# Designing a minibinder for an Antarcticibacterium lipocalin-like protein

The target is a lipocalin-like domain-containing protein from Antarcticibacterium.

Target sequence: MKKFFVLFLSIALFAACSSDDDENPDAADPILGTWVLVDASSPLDDEFCLEKESTLTFNADNTGSSTFYLTQANCTATSSTGNWTNRGNSLYTISVPVYGDLQGSVNFSGSNKFTFTFIGGVLTFEK

Starting binder: SEFARIYVSAKELDEKLINELVAFIRELFEKALQDVDLSVKKEADGRYSLRLSDDFYSPEQLIIHIFIIIRHFFKERGIKYKAEGEVGEEGENN

Here is the predicted structure of the unmutated complex.
Amino acid sequence: MKKFFVLFLSIALFAACSSDDDENPDAADPILGTWVLVDASSPLDDEFCLEKESTLTFNADNTGSSTFYLTQANCTATSSTGNWTNRGNSLYTISVPVYGDLQGSVNFSGSNKFTFTFIGGVLTFEK
Amino acid sequence: SEFARIYVSAKELDEKLINELVAFIRELFEKALQDVDLSVKKEADGRYSLRLSDDFYSPEQLIIHIFIIIRHFFKERGIKYKAEGEVGEEGENN
């Protein structure tokens, strides 16, 4: 409770910039939500079971979760939780099962598709 | 600081082919917009070794990624190979 809830009480106050919502960024990150892995380039193309629905979720509080189907797990589900960060300049850090934290370049195609380019190759995600 | 070292050997592996592998690895880092400290050496036992470090990945993570890259590189060429990884420390050198 802050000094300012009373702000309107007198005038001033106001820093109302919606301060109660401290996560008021200028705009929501377009990566938020849950995405399905639909493609993996060489050299990754043998690592993922693309016929299964692997998913990756980005939450607004910078937490995330994923369930991937990997050939090394005989295409059974492997899930993990972790964090993600938008580092600016299209660079993101994401967290995926088994491989852990990855850093790569994200390129959006509209609001429904992005590629993630990292040292292992390119992953393609769709909503 | 720590680094990854990967030893690689194959009957067909010569200086030209190892330089192609190194160039492929550098291209992957460049496309990912990440710098890498990467060098190659021919060991006295005839194997080649790659030494890698970067600012983001641990040496253990680098070994995992480089093993996948090496497997793809040699599979695409039909070459049987062996690879072995270890973690080293700067100052113990090299």
């Amino acid at each position: 409770m802050k000094k300012f809830f009373v702000l309107f009480l007198s005038i001033a106050l106001f820093a109302a910039c919606s301060s109660d919502d401290d996560e008021n960024p200028d705009a929501a990150d377009p990566i938020l939500g849950t995405w399905v892995l639909v493609d993996a380039s060489s050299p990754l193309d043998d690592e993922f079971c693309l016929e299964k629905e692997s998913t990756l979720t980005f939450n607004a509080d910078n937490t995330g979760s994923s369930t991937f189907y990997l050939t090394q797990a005989n295409c059974t589900a492997t899930s993990s939780t972790g964090n993600w960060t938008n580092r600016g300049n299209s660079l993101y850090t994401i967290s995926v099962p088994v491989y852990g934290d990855l850093q790569g370049s994200v390129n959006f195609s509209g609001s429904n598709k992005f590629t993630f380019t990292f040292i292992g190759g390119v992953l393609t995600f769709e909503k | 600081s720590e680094f990854a070292r990967i030893y690689v050997s194959a009957k067909e592996l010569d200086e030209k082919l190892i330089n192609e592998l190194v160039a492929f690895i550098r291209e992957l880092f460049e496309k990912a917009l990440q710098d890498v400290d990467l060098s190659v050496k021919k060991e006295a036992d005839g194997r080649y070794s790659l030494r890698l470090s970067d600012d983001f990945y641990s040496p253990e993570q680098l070994i995992i990624h480089i093993f996948i890259i090496i497997r793809h590189f040699f599979k695409e060429r039909g070459i049987k190979y062996k690879a072995e990884g270890e973690v080293g420390e700067e100052g113990e050198n090299n």

Every structure and outcome here comes from computation, with no affinity measured.

1. How does F29L, in the binder's first helix, compare with the parent, meaning the best design so far? It ranks far worse and is dropped. Leucine still meets target I119, as phenylalanine did, but binder L28 loses target P43, and binder A32 loses I119. The larger ring may hold this helix in position against the target.

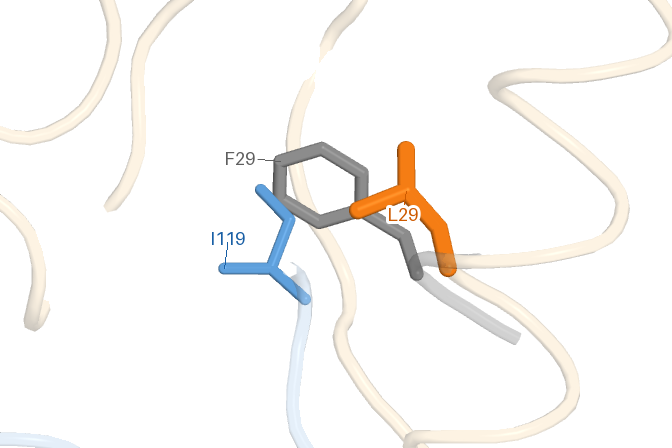
F29L beside target I119, with the old side chain gray, the new one orange and target residues blue, as in all close-ups. Here and below, any dashes link polar atoms that lie close in one sampled model; only those that persist from model to model count as bonds in the text.

2. What does F56E do in the loop before the second helix? It is predicted to be strongly deleterious, so the parent stays. Phenylalanine lay across target T93, D101, L102 and Q103. Glutamate keeps only Q103 and adds a salt bridge to target R87, apparently a poor trade for the ring's broad coverage.

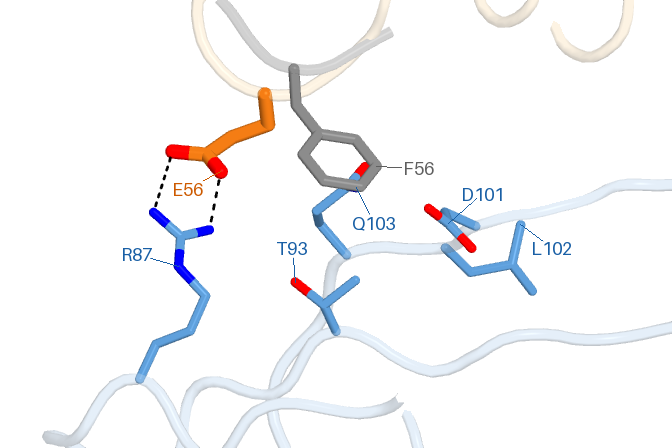
F56E with target R87, T93, D101, L102 and Q103.

3. How does F56M fare at the same position? It underperforms badly in silico and is discarded. Methionine touches target Q103 and hydrogen-bonds to it through the binder backbone, but leaves target T93, D101 and L102. A flexible hydrophobic chain seems unable to replace a flat ring here.

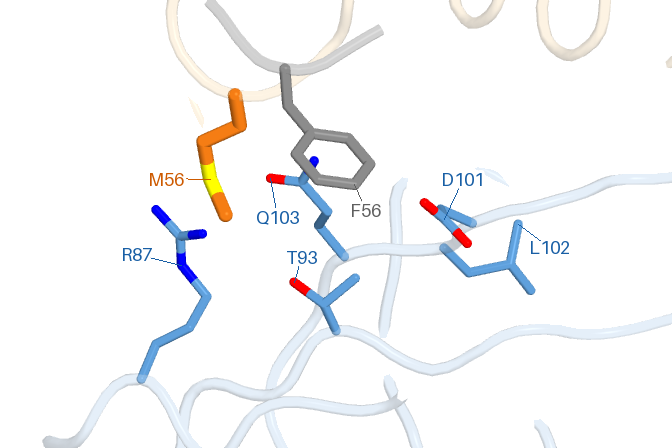
F56M with target R87, T93, D101, L102 and Q103.

4. What happens with F29I in the first helix? The design is a much poorer predicted binder, and F29 stays. Isoleucine keeps target I119, and binder K31 and L33 gain contacts with target S105. Yet binder L28 and A32 lose the same contacts as with F29L, again suggesting that the ring supports its neighbors.

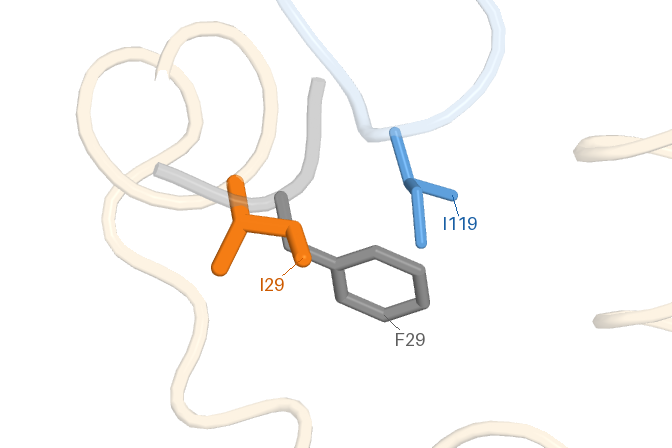
F29I beside target I119.

5. What is the effect of L62G in the second helix? It ranks far worse and is not kept. Leucine only grazed target I119 and glycine makes no lasting contact, so the direct change explains little. Binder F56, however, slips off target T93 and D101. Leucine may support that loop from within the binder, and glycine also tends to destabilize helices.

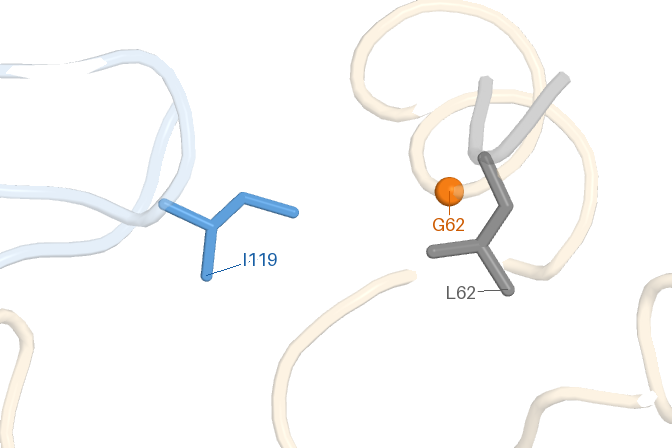
L62G near target I119.

6. How does F24E/D45E, in the first helix and a loop, compare? The pair underperforms in silico, leaving the parent unchanged. Neither position holds the target steadily before or after, although binder L28 loses target P43 and binder H72 loses target S42. The effect seems indirect and cannot be assigned to either edit.

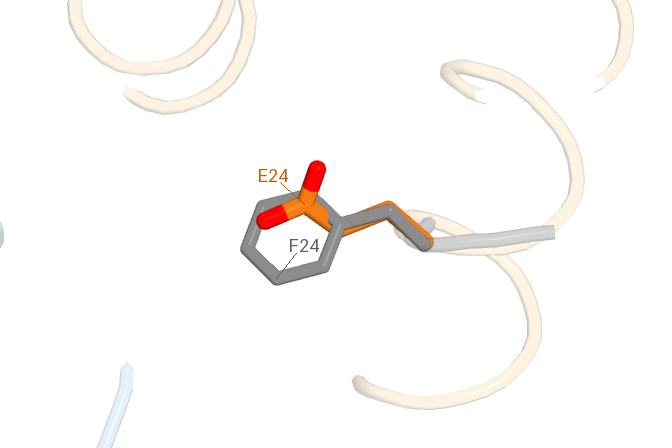
F24E, with no target residue close enough to draw.

7. What does R71K do in the second helix? It is predicted to be beneficial and joins the parent. Lysine retains arginine's salt bridge to target E47, while binder I69 newly rests against target P43. The shorter side chain may let the helix settle closer, though the contacts do not establish this.

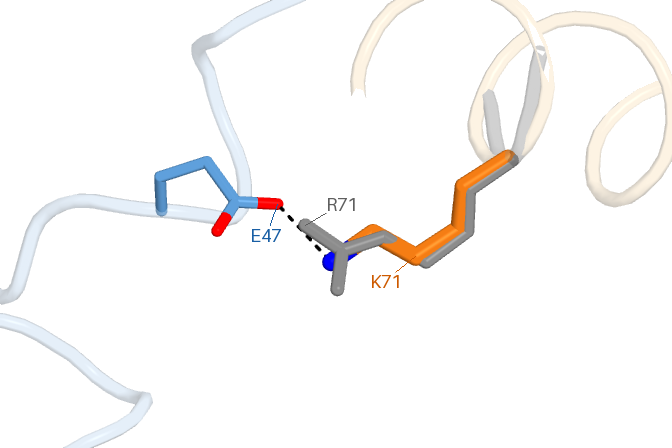
R71K with target E47, the old binder laid onto the new pose.

8. How does F24Y/I68L, with an edit in each helix, fare? It ranks better, and both edits are carried forward. Tyrosine packs against target P43, which phenylalanine only brushed, and aromatic rings often sit well on proline. L68 meets target L44, E47 and Y99, just as isoleucine did. The new packing is a plausible cause, but this round cannot divide the credit.

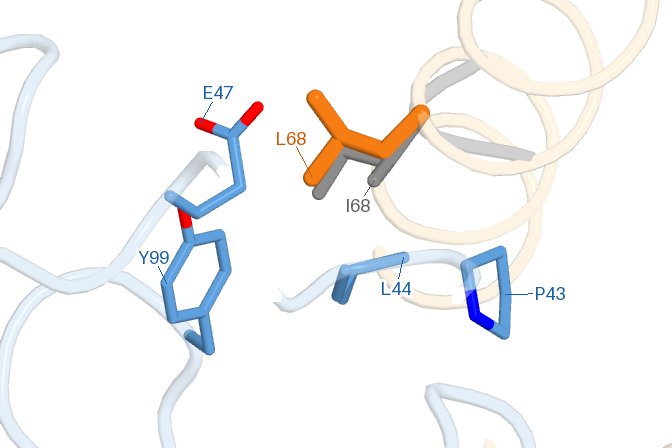
I68L with target P43, L44, E47 and Y99.

9. What follows from F29E in the first helix? The edit is predicted to be highly deleterious and is dropped. Glutamate hardly reaches target I119, a nonpolar side chain ill suited to a charged partner. Binder A32 also loses I119, and binder L28 and I69 lose target P43. As before, removing the ring seems to unsettle the surrounding interface.

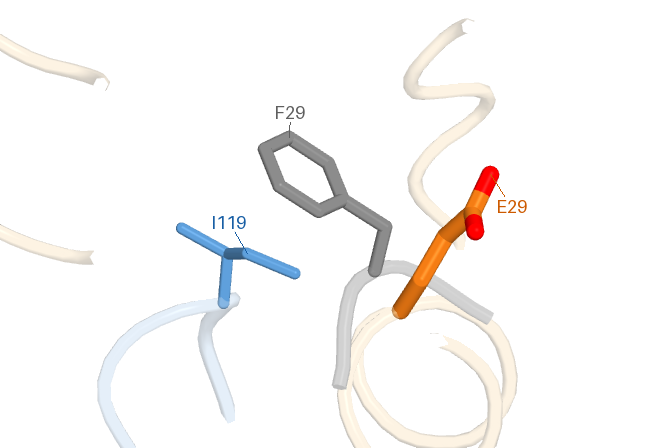
F29E beside target I119.

10. How does F56A in the loop compare with the parent? It is a far poorer predicted binder, so F56 remains. Alanine keeps target Q103 but cannot span target T93, D101 and L102. Binder Y57 also comes off L102, and binder Q61 loses its hydrogen bond to the target Y99 backbone, suggesting that the ring anchors this stretch.

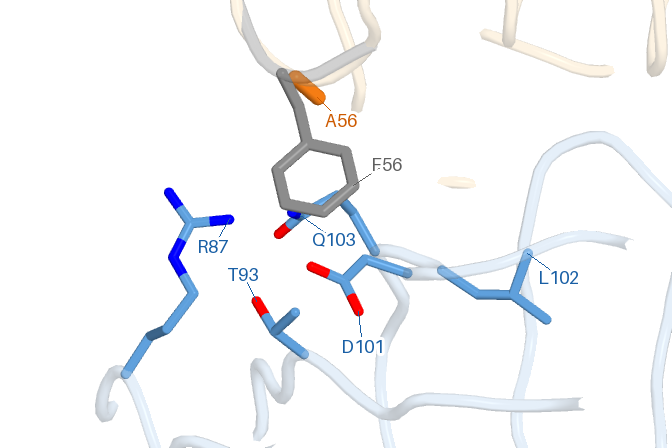
F56A with target R87, T93, D101, L102 and Q103.

11. What about F56S? It ranks far worse and is set aside. Of the ring's partners, serine retains only target Q103, and the bond from binder Q61 to target Y99 again disappears. Charged, flexible and small replacements all give up the same surface, which points to a need for a broad aromatic face.

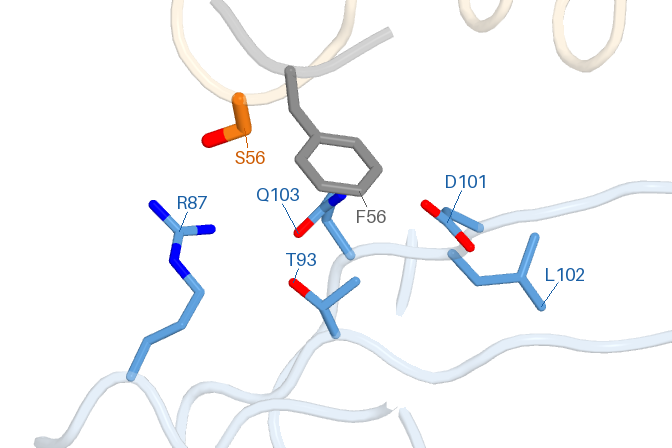
F56S with target R87, T93, D101, L102 and Q103.

12. What does H65W/K75H do in the second helix? The pair is predicted to be roughly neutral and is not adopted. Histidine 65 touched target L102 and I119, and tryptophan adds target L44, Y99 and F118. Meanwhile, H75 gives up lysine's salt bridge to target D46, and binder L68 loses Y99. Gains and losses may cancel, but neither edit is tested alone.

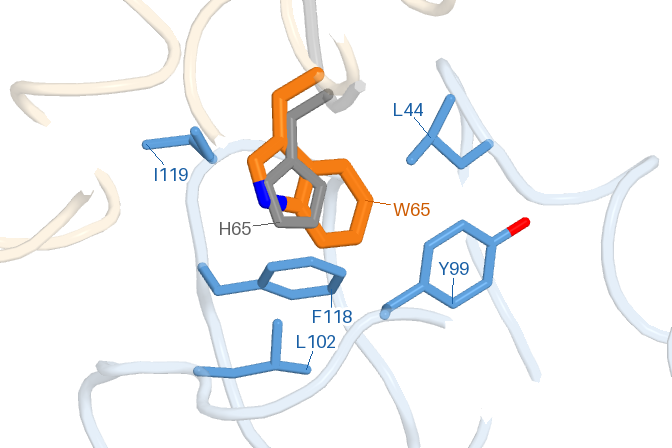
H65W with target L44, Y99, L102, F118 and I119.

13. How does Y24E fare in the first helix? It underperforms by a wide margin in silico, and Y24 stays. Tyrosine's packing against target P43 vanishes, with no steady contact from glutamate to replace it. Binder L28 loses P43 too, and binder L68 loses target L44. The ring probably helps seat both helices against this target loop.

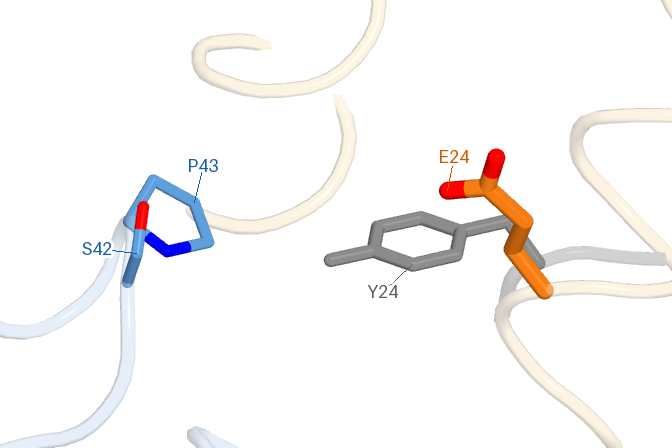
Y24E near target S42 and P43.

14. What happens with Y24M? This edit is predicted to be strongly deleterious and is discarded. Methionine also fails to hold target P43, and binder L28 and I69 lose that proline as well. Since an uncharged replacement suffers too, the missing ring is a likelier explanation than charge alone.

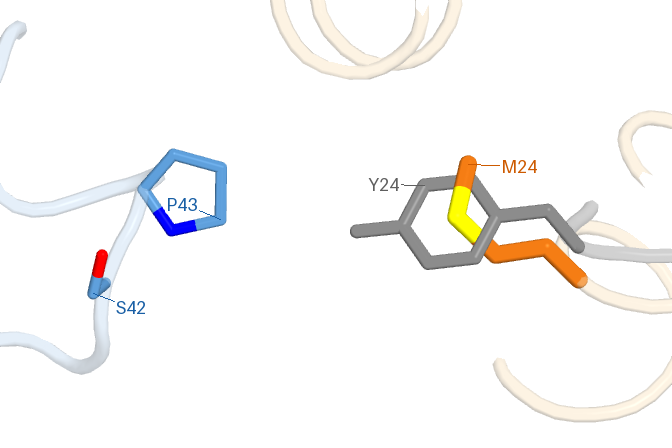
Y24M near target S42 and P43.

15. What is the effect of L28V, a turn further along the helix? The design ranks far worse, so the parent stands. Leucine bridged target P43 and I119, whereas the shorter valine reaches only I119. Binder Y24 and I69 also lose P43, suggesting that these side chains pack around the proline as a group.

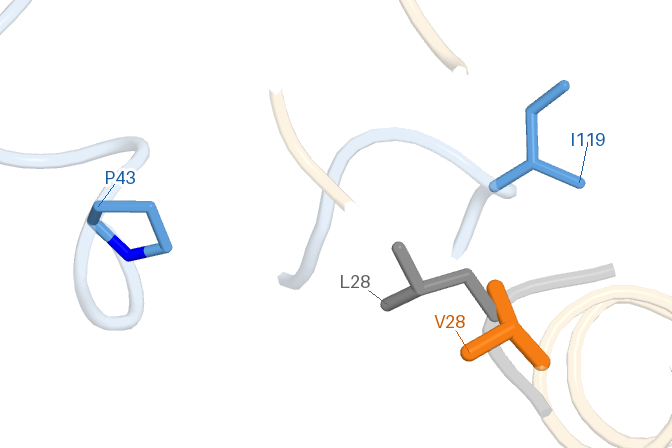
L28V with target P43 and I119.

16. How does H65F in the second helix compare? It outperforms the parent in silico and is carried forward. Phenylalanine keeps histidine's contacts with target L102 and I119 and extends to target L44, Y99 and F118. A nonpolar ring likely suits this hydrophobic patch better than polar histidine. Tryptophan reached the same residues, but its neutral round also included K75H.

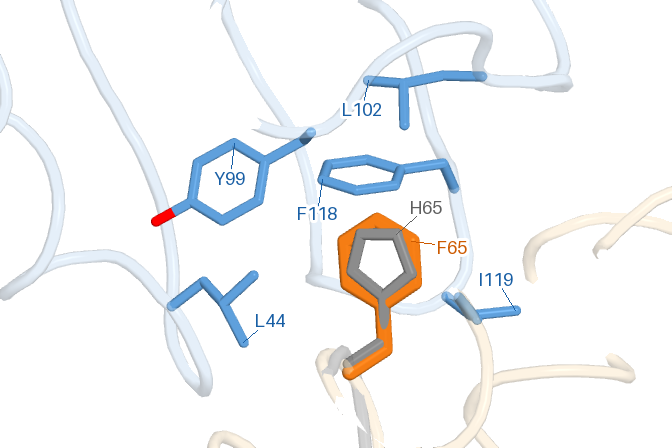
H65F with target L44, Y99, L102, F118 and I119, the old binder laid onto the new pose.

17. What does E2Y/L28I, in the first strand and first helix, do? It gives a poorer predicted binder, and neither edit is kept. Position 2 has no stable target contact either way. Isoleucine, like valine, holds target I119 but loses target P43, and binder Y24 comes off P43 too. Branching near the backbone may spoil the fit, though E2Y could contribute.

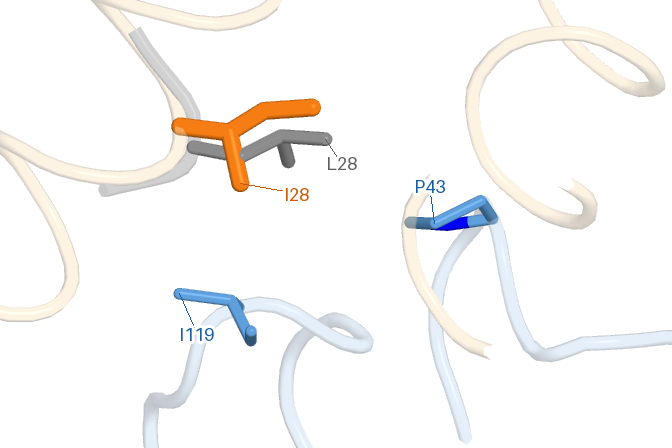
L28I with target P43 and I119.

18. How does Y57F/L62T, in the loop and second helix, fare? It ranks worse and is dropped. F57 still contacts target L102 and I119 but, lacking the hydroxyl, loses the hydrogen bond to the target Q103 backbone. Neither leucine nor threonine at 62 holds the target, yet binder F56 leaves target T93 and D101, as it did with L62G. Either edit could be responsible.

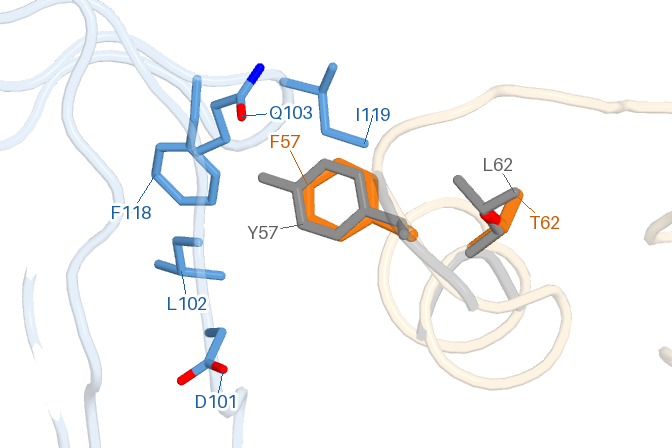
Y57F/L62T with target D101, L102, Q103, F118 and I119.

19. What happens with L28K/K71R, in the first and second helices? The pair is predicted to be deleterious, and the parent is retained. K28 loses target P43 and only skims target I119, while binder F65 and L68 lose target L44. R71 keeps the salt bridge to target E47 but reverses a favorable edit, so both changes may carry a cost.

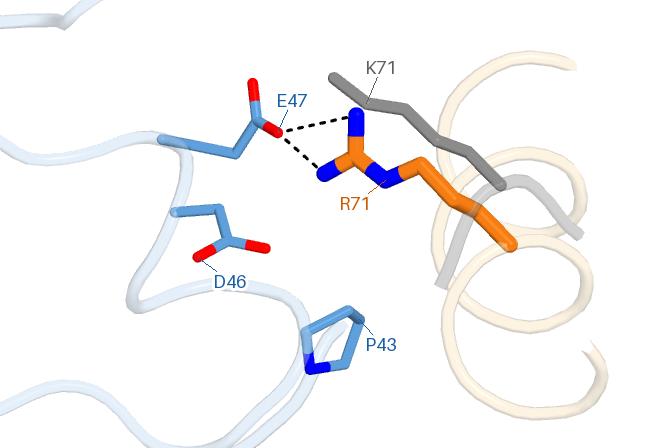
K71R with target P43, D46 and E47.

The best design overall comes from round 16 and carries F24Y/H65F/I68L/R71K. It ranks far better than the start, and its interface is predicted with confidence.

Final binder: SEFARIYVSAKELDEKLINELVAYIRELFEKALQDVDLSVKKEADGRYSLRLSDDFYSPEQLIIFIFLIIKHFFKERGIKYKAEGEVGEEGENN

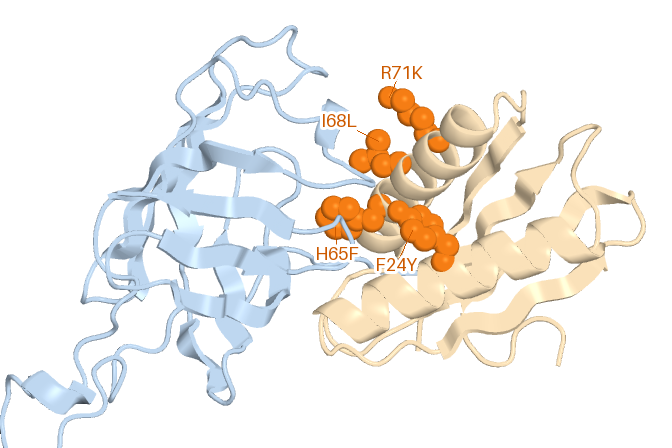
The final complex, with the target pale blue, the binder pale orange and side chains that differ from the start as orange spheres.

For this target, the predictions favor broad hydrophobic packing with polar contacts around it. Binder Y24 and L28 cover target P43, helped by I69 and H72, while L28, F29 and A32 gather around target I119. The preferred side chains are an aromatic ring at 24, leucine at 28 and phenylalanine at 29. Phenylalanine also suits binder position 56, across target T93 and D101 to Q103, and position 65, on the patch formed by target L44, Y99, L102, F118 and I119, with binder L68 alongside.

The favored design also keeps hydrogen bonds from binder Y57 and Q61 to the target backbone, and pairs binder K71 and K75 with target E47 and D46. The predictions argue against removing the rings at 24, 29 or 56, placing a beta-branched or charged residue at 28, or substituting glycine for L62, even though that leucine makes little direct contact.